Designing a nanobody against Morphogenetic protein

The target is Morphogenetic protein: MKERGMIFNDAMVRAILEGRKTQTRRPVKNVRADNCLVIRKPTKKRNGVYTHVMDAPEHGLCPFGNVGDRIWVRETFNAFWLDNDVIQEIKDGVSLASELCDYKADYSDSSKPAEGWTPSIHMPRWASRILLEITDVRVERLHDMSEADAKAEGASPATYKITPPEAVYRVGFGDIWRGIYGQENWLSNPWVWVIEFKRIQEA

The starting nanobody, numbered sequentially like the target, is: QLQLVESGGGLVQAGGSLRLSCTASGSADYYGWFRQGPGKEREFVASIDSSDGITYYVDSVKGRFTISRDNAKNTLYLQMNSLKSEDTAVYYCAAALIEDNGAFNHWGKGTRVTVSS

The two are predicted to dock like this:
């Protein structure tokens, strides 16, 4: 069992905490023109070994983990006022980070503190309050996601007049994806890792 | 492949100022400045989140250095004021992508800053 940090923005952290988000999609990198990934690169003496991207999880190729592995959530937080003794108590399990740190996802825009935020990329493990267990890993084309999948991503339903009622969550997810990866990426219909997870209760 | 090119390094007297620039060939989710002093490990200096503009600094440069970005030009800046001899280093521009789980995997070649006493 391995534990890895993953970055989630404020909206996605809220969706996880509210129980709405149980899946996350991330682009598969280095996909060959024949839709394969490299398991073992060729050498002068040996042919390469390849697998179709949809079979890649069976070969342990997902960089975010395998079924049974854990994800500690990295989010924007504030521990500016905590001295080293308090931080050590958190590391030792005497105190809970969730009770002593501020997390930007817990604030509305009107109530959030103006200063002191540490970006998610700088969050240490001791500051993380959300632990996830991976329950499934698969590879899909991005646009093959269902309405149920889009809800499980934590998307809000789209409110555009032209959106069919049966696609409101997929359209809402498309807005999220474009905001992160851009329109060109969305239109390319990339292969994505689909990671399903459940929130683990920390002791 | 995202490419990063630093400029603006040079020789400056203690107490002086210098502004570093870094042009990027494309967009990234996070940008940062790192430095490597003589005989030392590369260390973090400052970062900026492209989406909300939140900055983060190592304690030794807080109040003296300012990271900023011009989105239209894909250019990252580091304004360095009140320079000290300890700030002498090769400064590296770096970028991180969410698809790389926030790892700084894209680096410039660096620009040398020398602070004379």
């Amino acid at each position: 069992m391995k534990e890895r940090g993953m970055i989630f923005n404020d909206a996605m952290v809220r969706a996880i905490l509210e129980g709405r988000k149980t899946q996350t999609r991330r682009p598969v990198k280095n996909v060959r023109a024949d839709n394969c990934l490299v398991i073992r690169k060729p050498t002068k003496k040996r042919n390469g070994v390849y697998t179709h991207v949809m079979d890649a999880p069976e070969h342990g190729l997902c960089p975010f983990g395998n079924v049974g592995d854990r994800i500690w959530v990295r989010e924007t937080f504030n521990a500016f006022w905590l001295d080293n003794d308090v931080i050590q108590e958190i590391k030792d399990g005497v105190s809970l980070a969730s009770e002593l740190c501020d997390y930007k996802a817990d604030y509305s825009d009107s109530s959030k503190p103006a200063e002191g935020w540490t970006p998610s990329i700088h969050m240490p493990r001791w500051a993380s309050r959300i632990l996830l267990e991976i329950t499934d890993v698969r590879v899909e084309r991005l646009h093959d996601m269902s309405e149920a999948d889009a809800k499980a991503e934590g998307a809000s339903p789209a409110t555009y007049k032209i959106t069919p009622p049966e696609a409101v969550y997929r359209v809402g997810f498309g807005d999220i994806w474009r905001g992160i990866y851009g329109q060109e990426n969305w239109l390319s219909n990339p292969w994505v890792w689909v990671i399903e997870f459940k929130r683990i209760q920390e002791a | 492949q995202l490419q990063l090119v630093e400029s603006g390094g040079g020789l400056v007297q203690a107490g002086g100022s210098l502004r570093l620039s870094c042009t990027a060939s494309g967009s990234a989710d996070y940008y940062g400045w790192f430095r490597q002093g003589p005989g030392k490990e590369r260390e973090f200096v400052a970062s900026i989140d492209s989406s909300d503009g939140i900055t983060y600094y190592v304690d030794s440069v807080k109040g003296r250095f300012t990271i900023s970005r011009d989105n239209a030009k894909n250019t990252l800046y580091l304004q360095m004021n009140s320079l000290k001899s300890e700030d002498t280093a090769v400064y590296y521009c770096a970028a991180a992508l969410i698809e790389d789980n926030g790892a700084f995997n894209h680096w410039g070649k660096g620009t040398r800053v020398t602070v004379s006493s």

All structures and effects on binding described here are computed predictions, not laboratory measurements.

What happens when p.Tyr56Thr puts a short polar side chain in place of a binder ring?

Result: The calculation strongly disfavors it. Tyr56 rests against the target's loop residues Thr118 and Pro119 and its helical His122. With threonine, no reliable binding arrangement emerges, which suggests that the broad ring helps seat the binder.

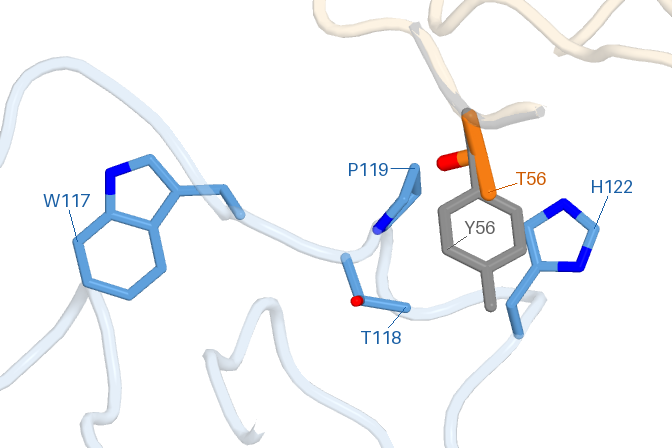
The p.Tyr56Thr variant is overlaid on the earlier pose, with the old side chain gray, the new one orange, and target Thr118, Pro119 and His122 blue. Throughout, dashed lines are the polar contacts of just the one model drawn; the text follows the consensus of the predictions, so the two can differ.

How does the smaller serine of p.Tyr56Ser fare?

Result: It too is strongly disfavored. The binder adopts a different pose, where Ser56 touches target Pro165 and hydrogen-bonds to Glu166. Evidently a hydroxyl on a short side chain cannot stand in for tyrosine.

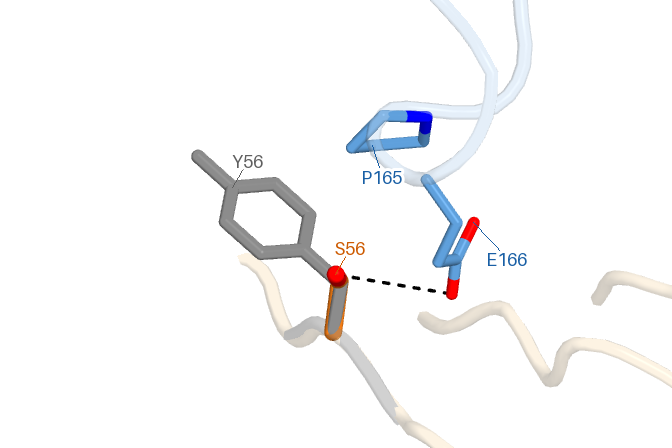
The p.Tyr56Ser site is shown with target Pro165 and Glu166.

What does a large aromatic do in p.Asn101Trp?

Result: This variant is heavily disfavored by the calculation. Binder Asn101 hydrogen-bonds to the backbone of target Gly5 and Ile7, in a strand, and lies against Met6 and Phe64. Tryptophan leaves the binder's placement uncertain, probably because it cannot match the compact amide's fit.

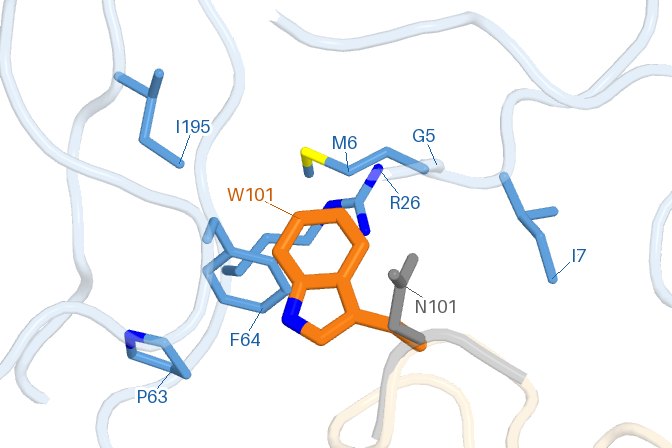
An overlay places p.Asn101Trp beside target Gly5, Met6, Ile7 and Phe64.

What follows from removing a side chain with p.Ser47Gly?

Result: The mutation is strongly disfavored. Binder Ser47 hydrogen-bonds to target His122, whereas the glycine variant has no dependable pose. Losing the hydroxyl is a likely cause, and added backbone flexibility may contribute.

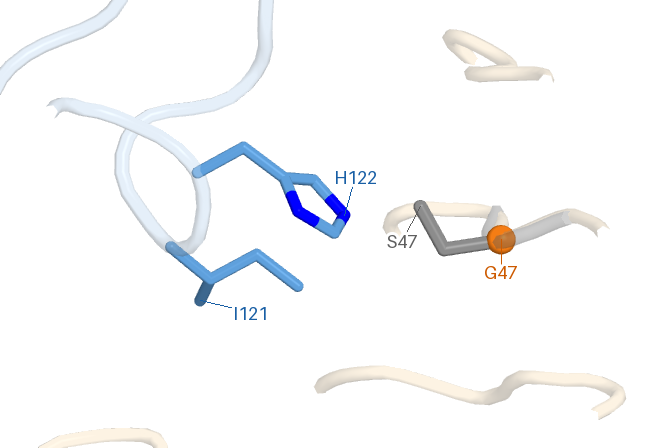
An overlay shows p.Ser47Gly with target Ile121 and His122.

How does a single ring, in p.Asn101Phe, compare with the baseline?

Result: The calculation disfavors it by a wide margin. As with tryptophan, the complex cannot be modelled with confidence. Phenylalanine's side chain cannot hydrogen-bond to the target strand, supporting the idea that this position needs a small polar group.

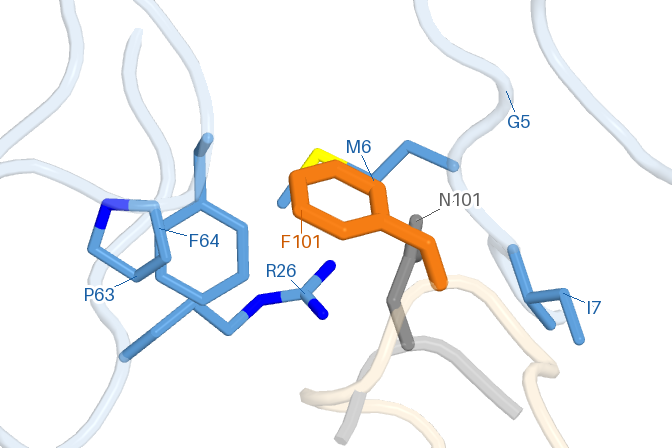
Target Gly5, Met6, Ile7 and Phe64 accompany p.Asn101Phe.

What if p.Tyr30Asp introduces a negative charge?

Result: It is strongly disfavored. Binder Tyr30 hydrogen-bonds to target Ser120 and leans on Ile121, both helical residues. Aspartate keeps only the Ile121 contact, while binder Asp52 gains a salt bridge to target Lys104. That gain apparently cannot offset trading a ring for a charge beside a hydrophobic residue.

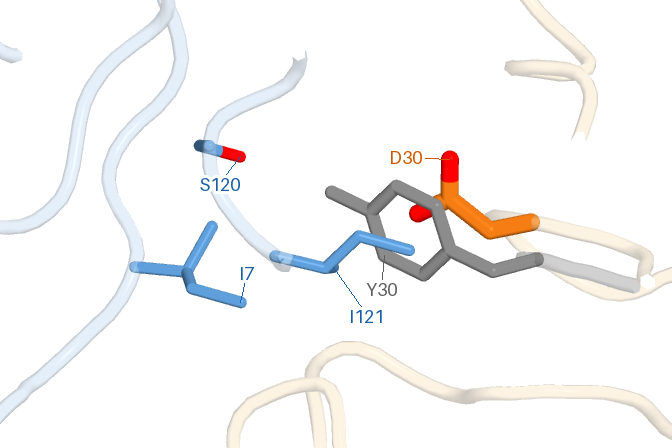
The view shows p.Tyr30Asp with target Ile7, Ser120 and Ile121.

What comes of adding a hydrophobic side chain through p.Gly102Leu?

Result: The calculation heavily disfavors this variant. Binder Gly102 only grazes target Ile7 and Ile121, and with leucine no trustworthy pose is found. There may be too little room, or the binder loop may need glycine's conformational freedom.

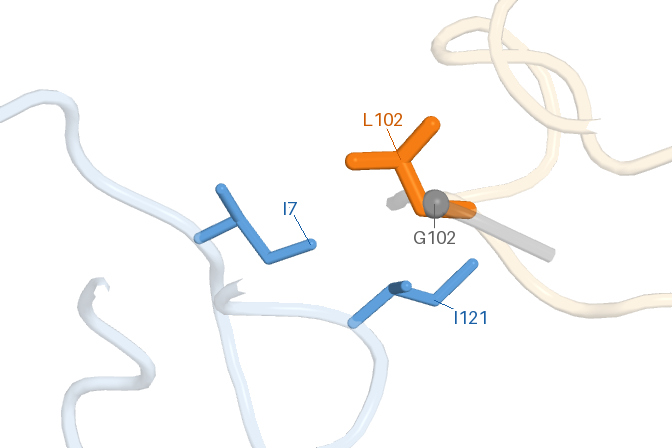
Target Ile7 and Ile121 are drawn near p.Gly102Leu.

What is the effect of deleting just a hydroxyl with p.Tyr30Phe?

Result: The mutation is favored by the calculation and enters the baseline. Phe30 gives up the hydrogen bond to target Ser120 but stays against Ile121, and binder Asp52 gains the salt bridge to target Lys104. That bridge also appeared with Asp30, so the nonpolar ring seems to be what separates these variants.

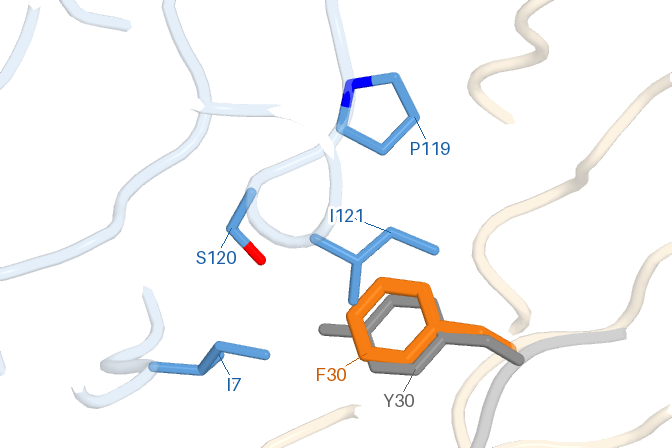
The p.Tyr30Phe site appears with target Ile7, Pro119, Ser120 and Ile121.

How does this baseline respond to the neutral amide of p.Asp100Gln?

Result: The change is strongly disfavored. Binder Asp100 forms a salt bridge with target Lys29, which glutamine scarcely reaches. The binder also loses the Asp52 bridge and the Asn101 bond to target Gly5. New contacts, from binder Ile98 to target Ile7 and from binder Asn101 to target Arg74, do not appear to compensate.

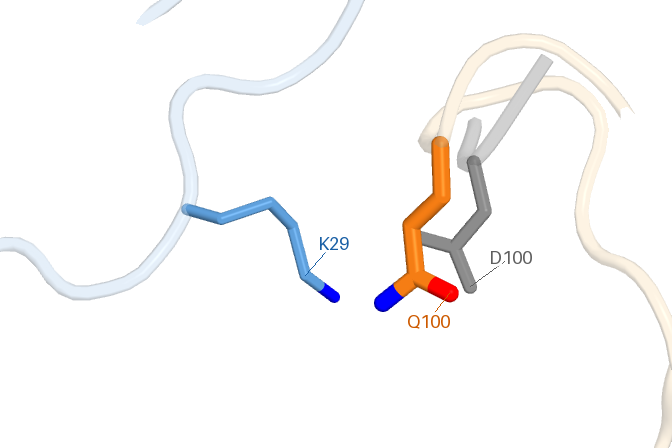
The close-up shows p.Asp100Gln and target Lys29.

What happens when p.Phe104Tyr adds a hydroxyl to a ring?

Result: The calculation disfavors it. Both binder rings sit against target Ile121, so the contacts do not explain the difference.

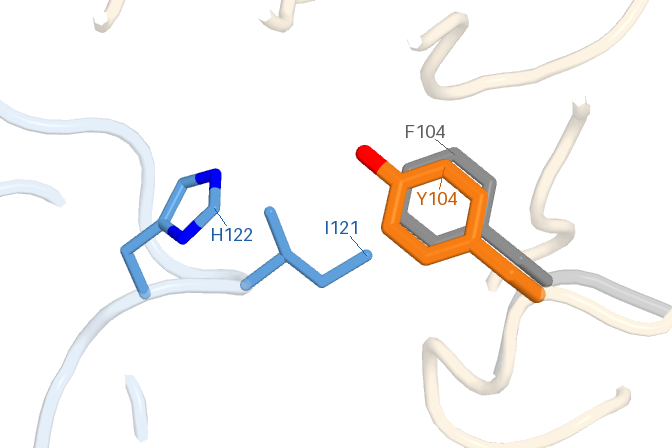
Target Ile121 and His122 are shown with p.Phe104Tyr.

How does p.Thr55Ile, exchanging one branched side chain for another, turn out?

Result: This variant is disfavored. Binder Thr55 brushes target Trp117 and Pro119, while isoleucine brushes only Trp117. Such marginal contacts offer no clear explanation.

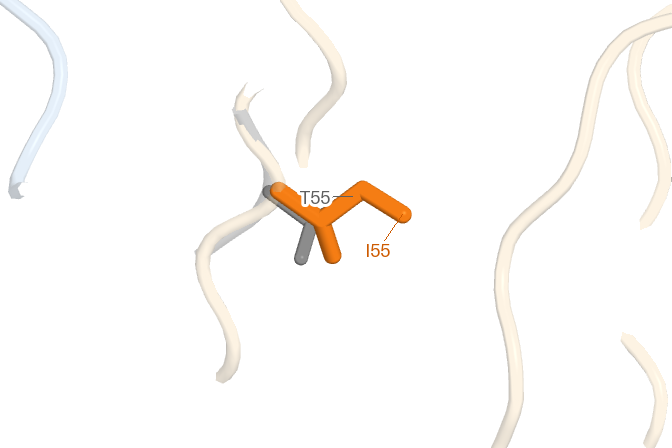
The close-up shows p.Thr55Ile, with no target residue near enough to draw.

What does enlarging a ring with p.Phe104Trp do?

Result: The calculation favors it, and Trp104 joins Phe30 in the baseline. The target partner remains Ile121. The broader indole may cover that hydrophobic side chain better than phenylalanine or tyrosine, though the contacts alone do not establish this.

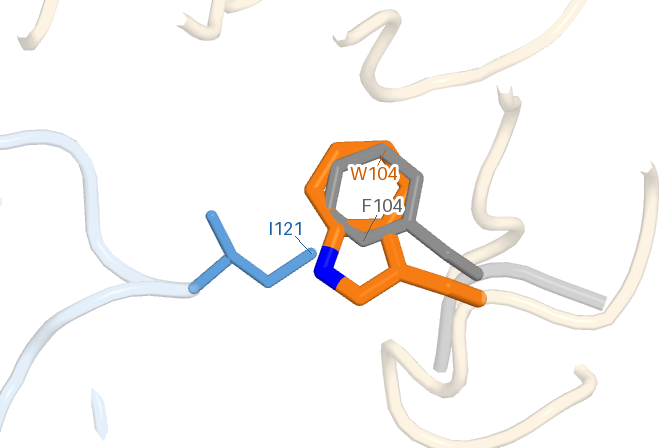
The p.Phe104Trp site is drawn beside target Ile121.

What if p.Glu99Leu replaces an acid with a hydrocarbon?

Result: It is disfavored by the calculation. Binder Glu99 lies against target Pro27 and Tyr181 and forms a salt bridge with Lys29. Leucine touches the same residues but cannot pair with the lysine's charge, which probably accounts for the decline.

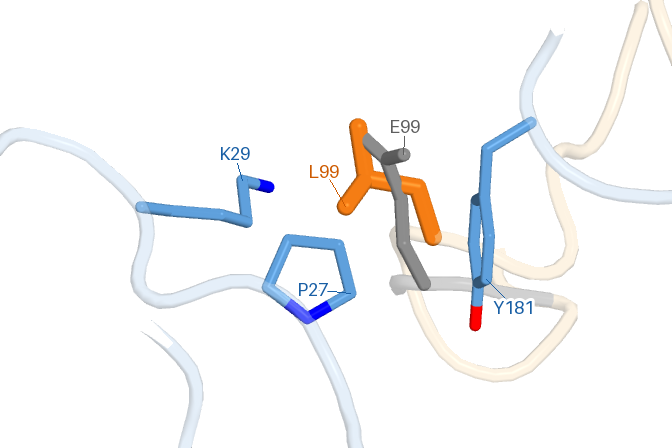
The view shows p.Glu99Leu with target Pro27, Lys29 and Tyr181.

With binder Trp104 present, how does the reversal p.Phe30Tyr fare?

Result: The reversal is disfavored, so Phe30 stays. In this baseline, phenylalanine contacts target Ile7 as well as Ile121. Tyrosine loses the Ile7 contact and regains the Ser120 hydrogen bond, while binder Asn101 gains a bond to the target's Ile7 backbone. Nonpolar fit seems to matter more here than extra hydrogen bonds.

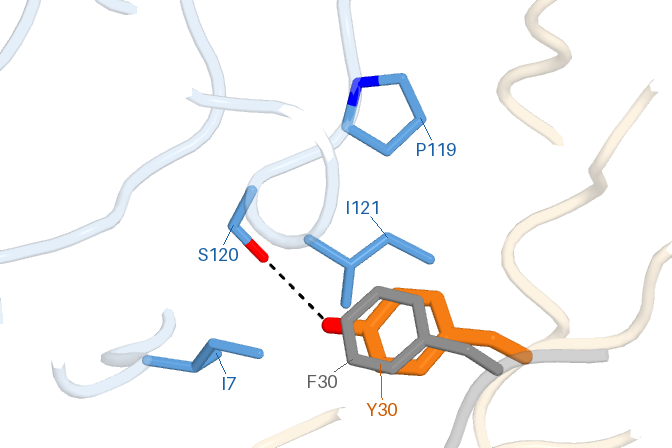
Target Ile7, Pro119, Ser120 and Ile121 appear with p.Phe30Tyr.

What comes of lengthening an acidic side chain with p.Asp49Glu?

Result: The calculation disfavors the longer residue. Binder Asp49 just skims target Pro119, and glutamate adds only a faint touch on Thr76. Elsewhere, binder Glu99 loses its contact with target Tyr181, so the cost may be indirect.

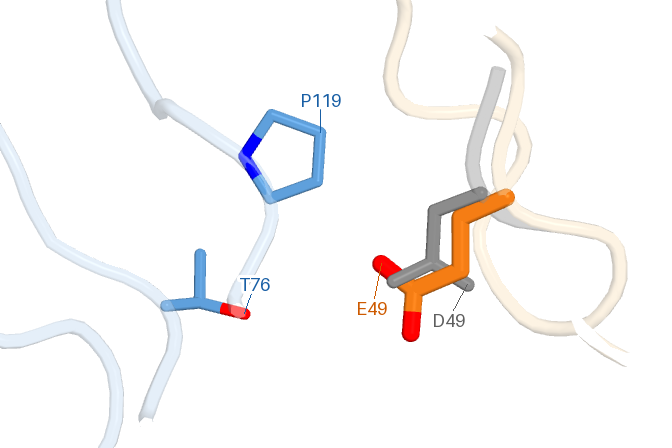
The p.Asp49Glu site is shown with target Thr76 and Pro119.

How does a small polar residue behave in p.Ile54Ser?

Result: The variant is disfavored. Binder Ile54 nestles against target Lys104, Trp117 and Pro119, and serine no longer reaches Lys104. Binder Phe30 and Asp49 now press on target Pro119, and binder Ile98 on target Ile7, but this apparently does not replace isoleucine's nonpolar bulk.

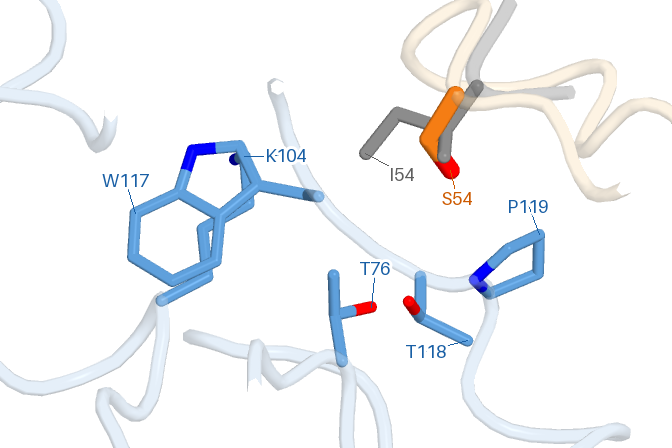
The close-up shows p.Ile54Ser with target Lys104, Trp117 and Pro119.

And what of a long, positively charged residue there, in p.Ile54Arg?

Result: It is strongly disfavored by the calculation. Arginine hydrogen-bonds to the backbone of target Ala114 but gives up isoleucine's packing, part of which serine retained. Repulsion from target Lys104 may add to the penalty.

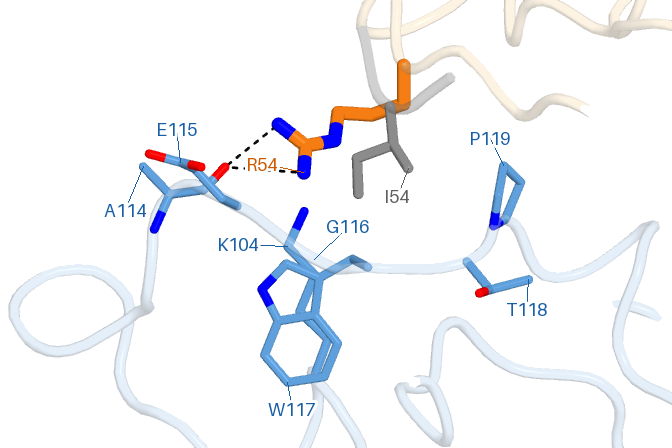
Target Lys104, Ala114, Trp117 and Pro119 are drawn with p.Ile54Arg.

The best design overall is p.Tyr30Phe + p.Phe104Trp, which the calculation strongly favors over the start and whose interface is predicted with confidence. Its sequence is: QLQLVESGGGLVQAGGSLRLSCTASGSADFYGWFRQGPGKEREFVASIDSSDGITYYVDSVKGRFTISRDNAKNTLYLQMNSLKSEDTAVYYCAAALIEDNGAWNHWGKGTRVTVSS

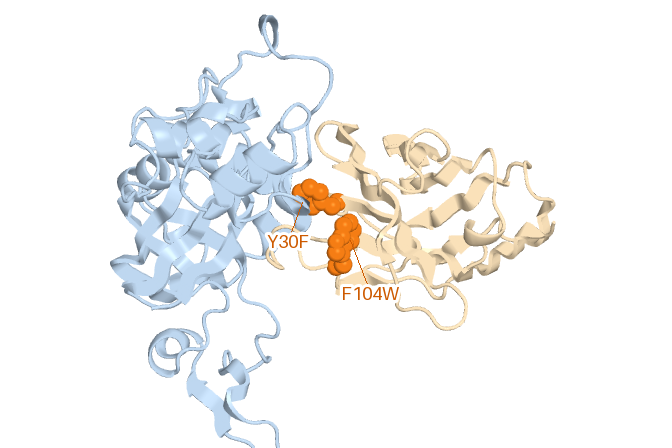
The whole complex shows the target in pale blue, the binder in pale orange, and the p.Tyr30Phe + p.Phe104Trp side chains as orange spheres.

Against this target, the predictions favor aromatic and hydrophobic cover for the stretch from Trp117 to His122. On the binder, that means Phe30 and Trp104 against target Ile121, Tyr56 across target Thr118, Pro119 and His122, and Ile54 against target Lys104, Trp117 and Pro119. They also favor compact hydrogen-bonding residues, with binder Ser47 meeting target His122 and binder Asn101 meeting the target backbone at Gly5. Acidic side chains complete the interface: binder Glu99 and Asp100 pair with target Lys29, and binder Asp52 with target Lys104.

On the binder, the predictions argue against bulk at 101 or 102, small polar residues at 54 or 56, glycine at 47, neutral replacements at 99 or 100, aspartate at 30 and arginine at 54. They prefer rings without a hydroxyl at 30 and 104, and keep Asp49 and Thr55 over the larger alternatives tried.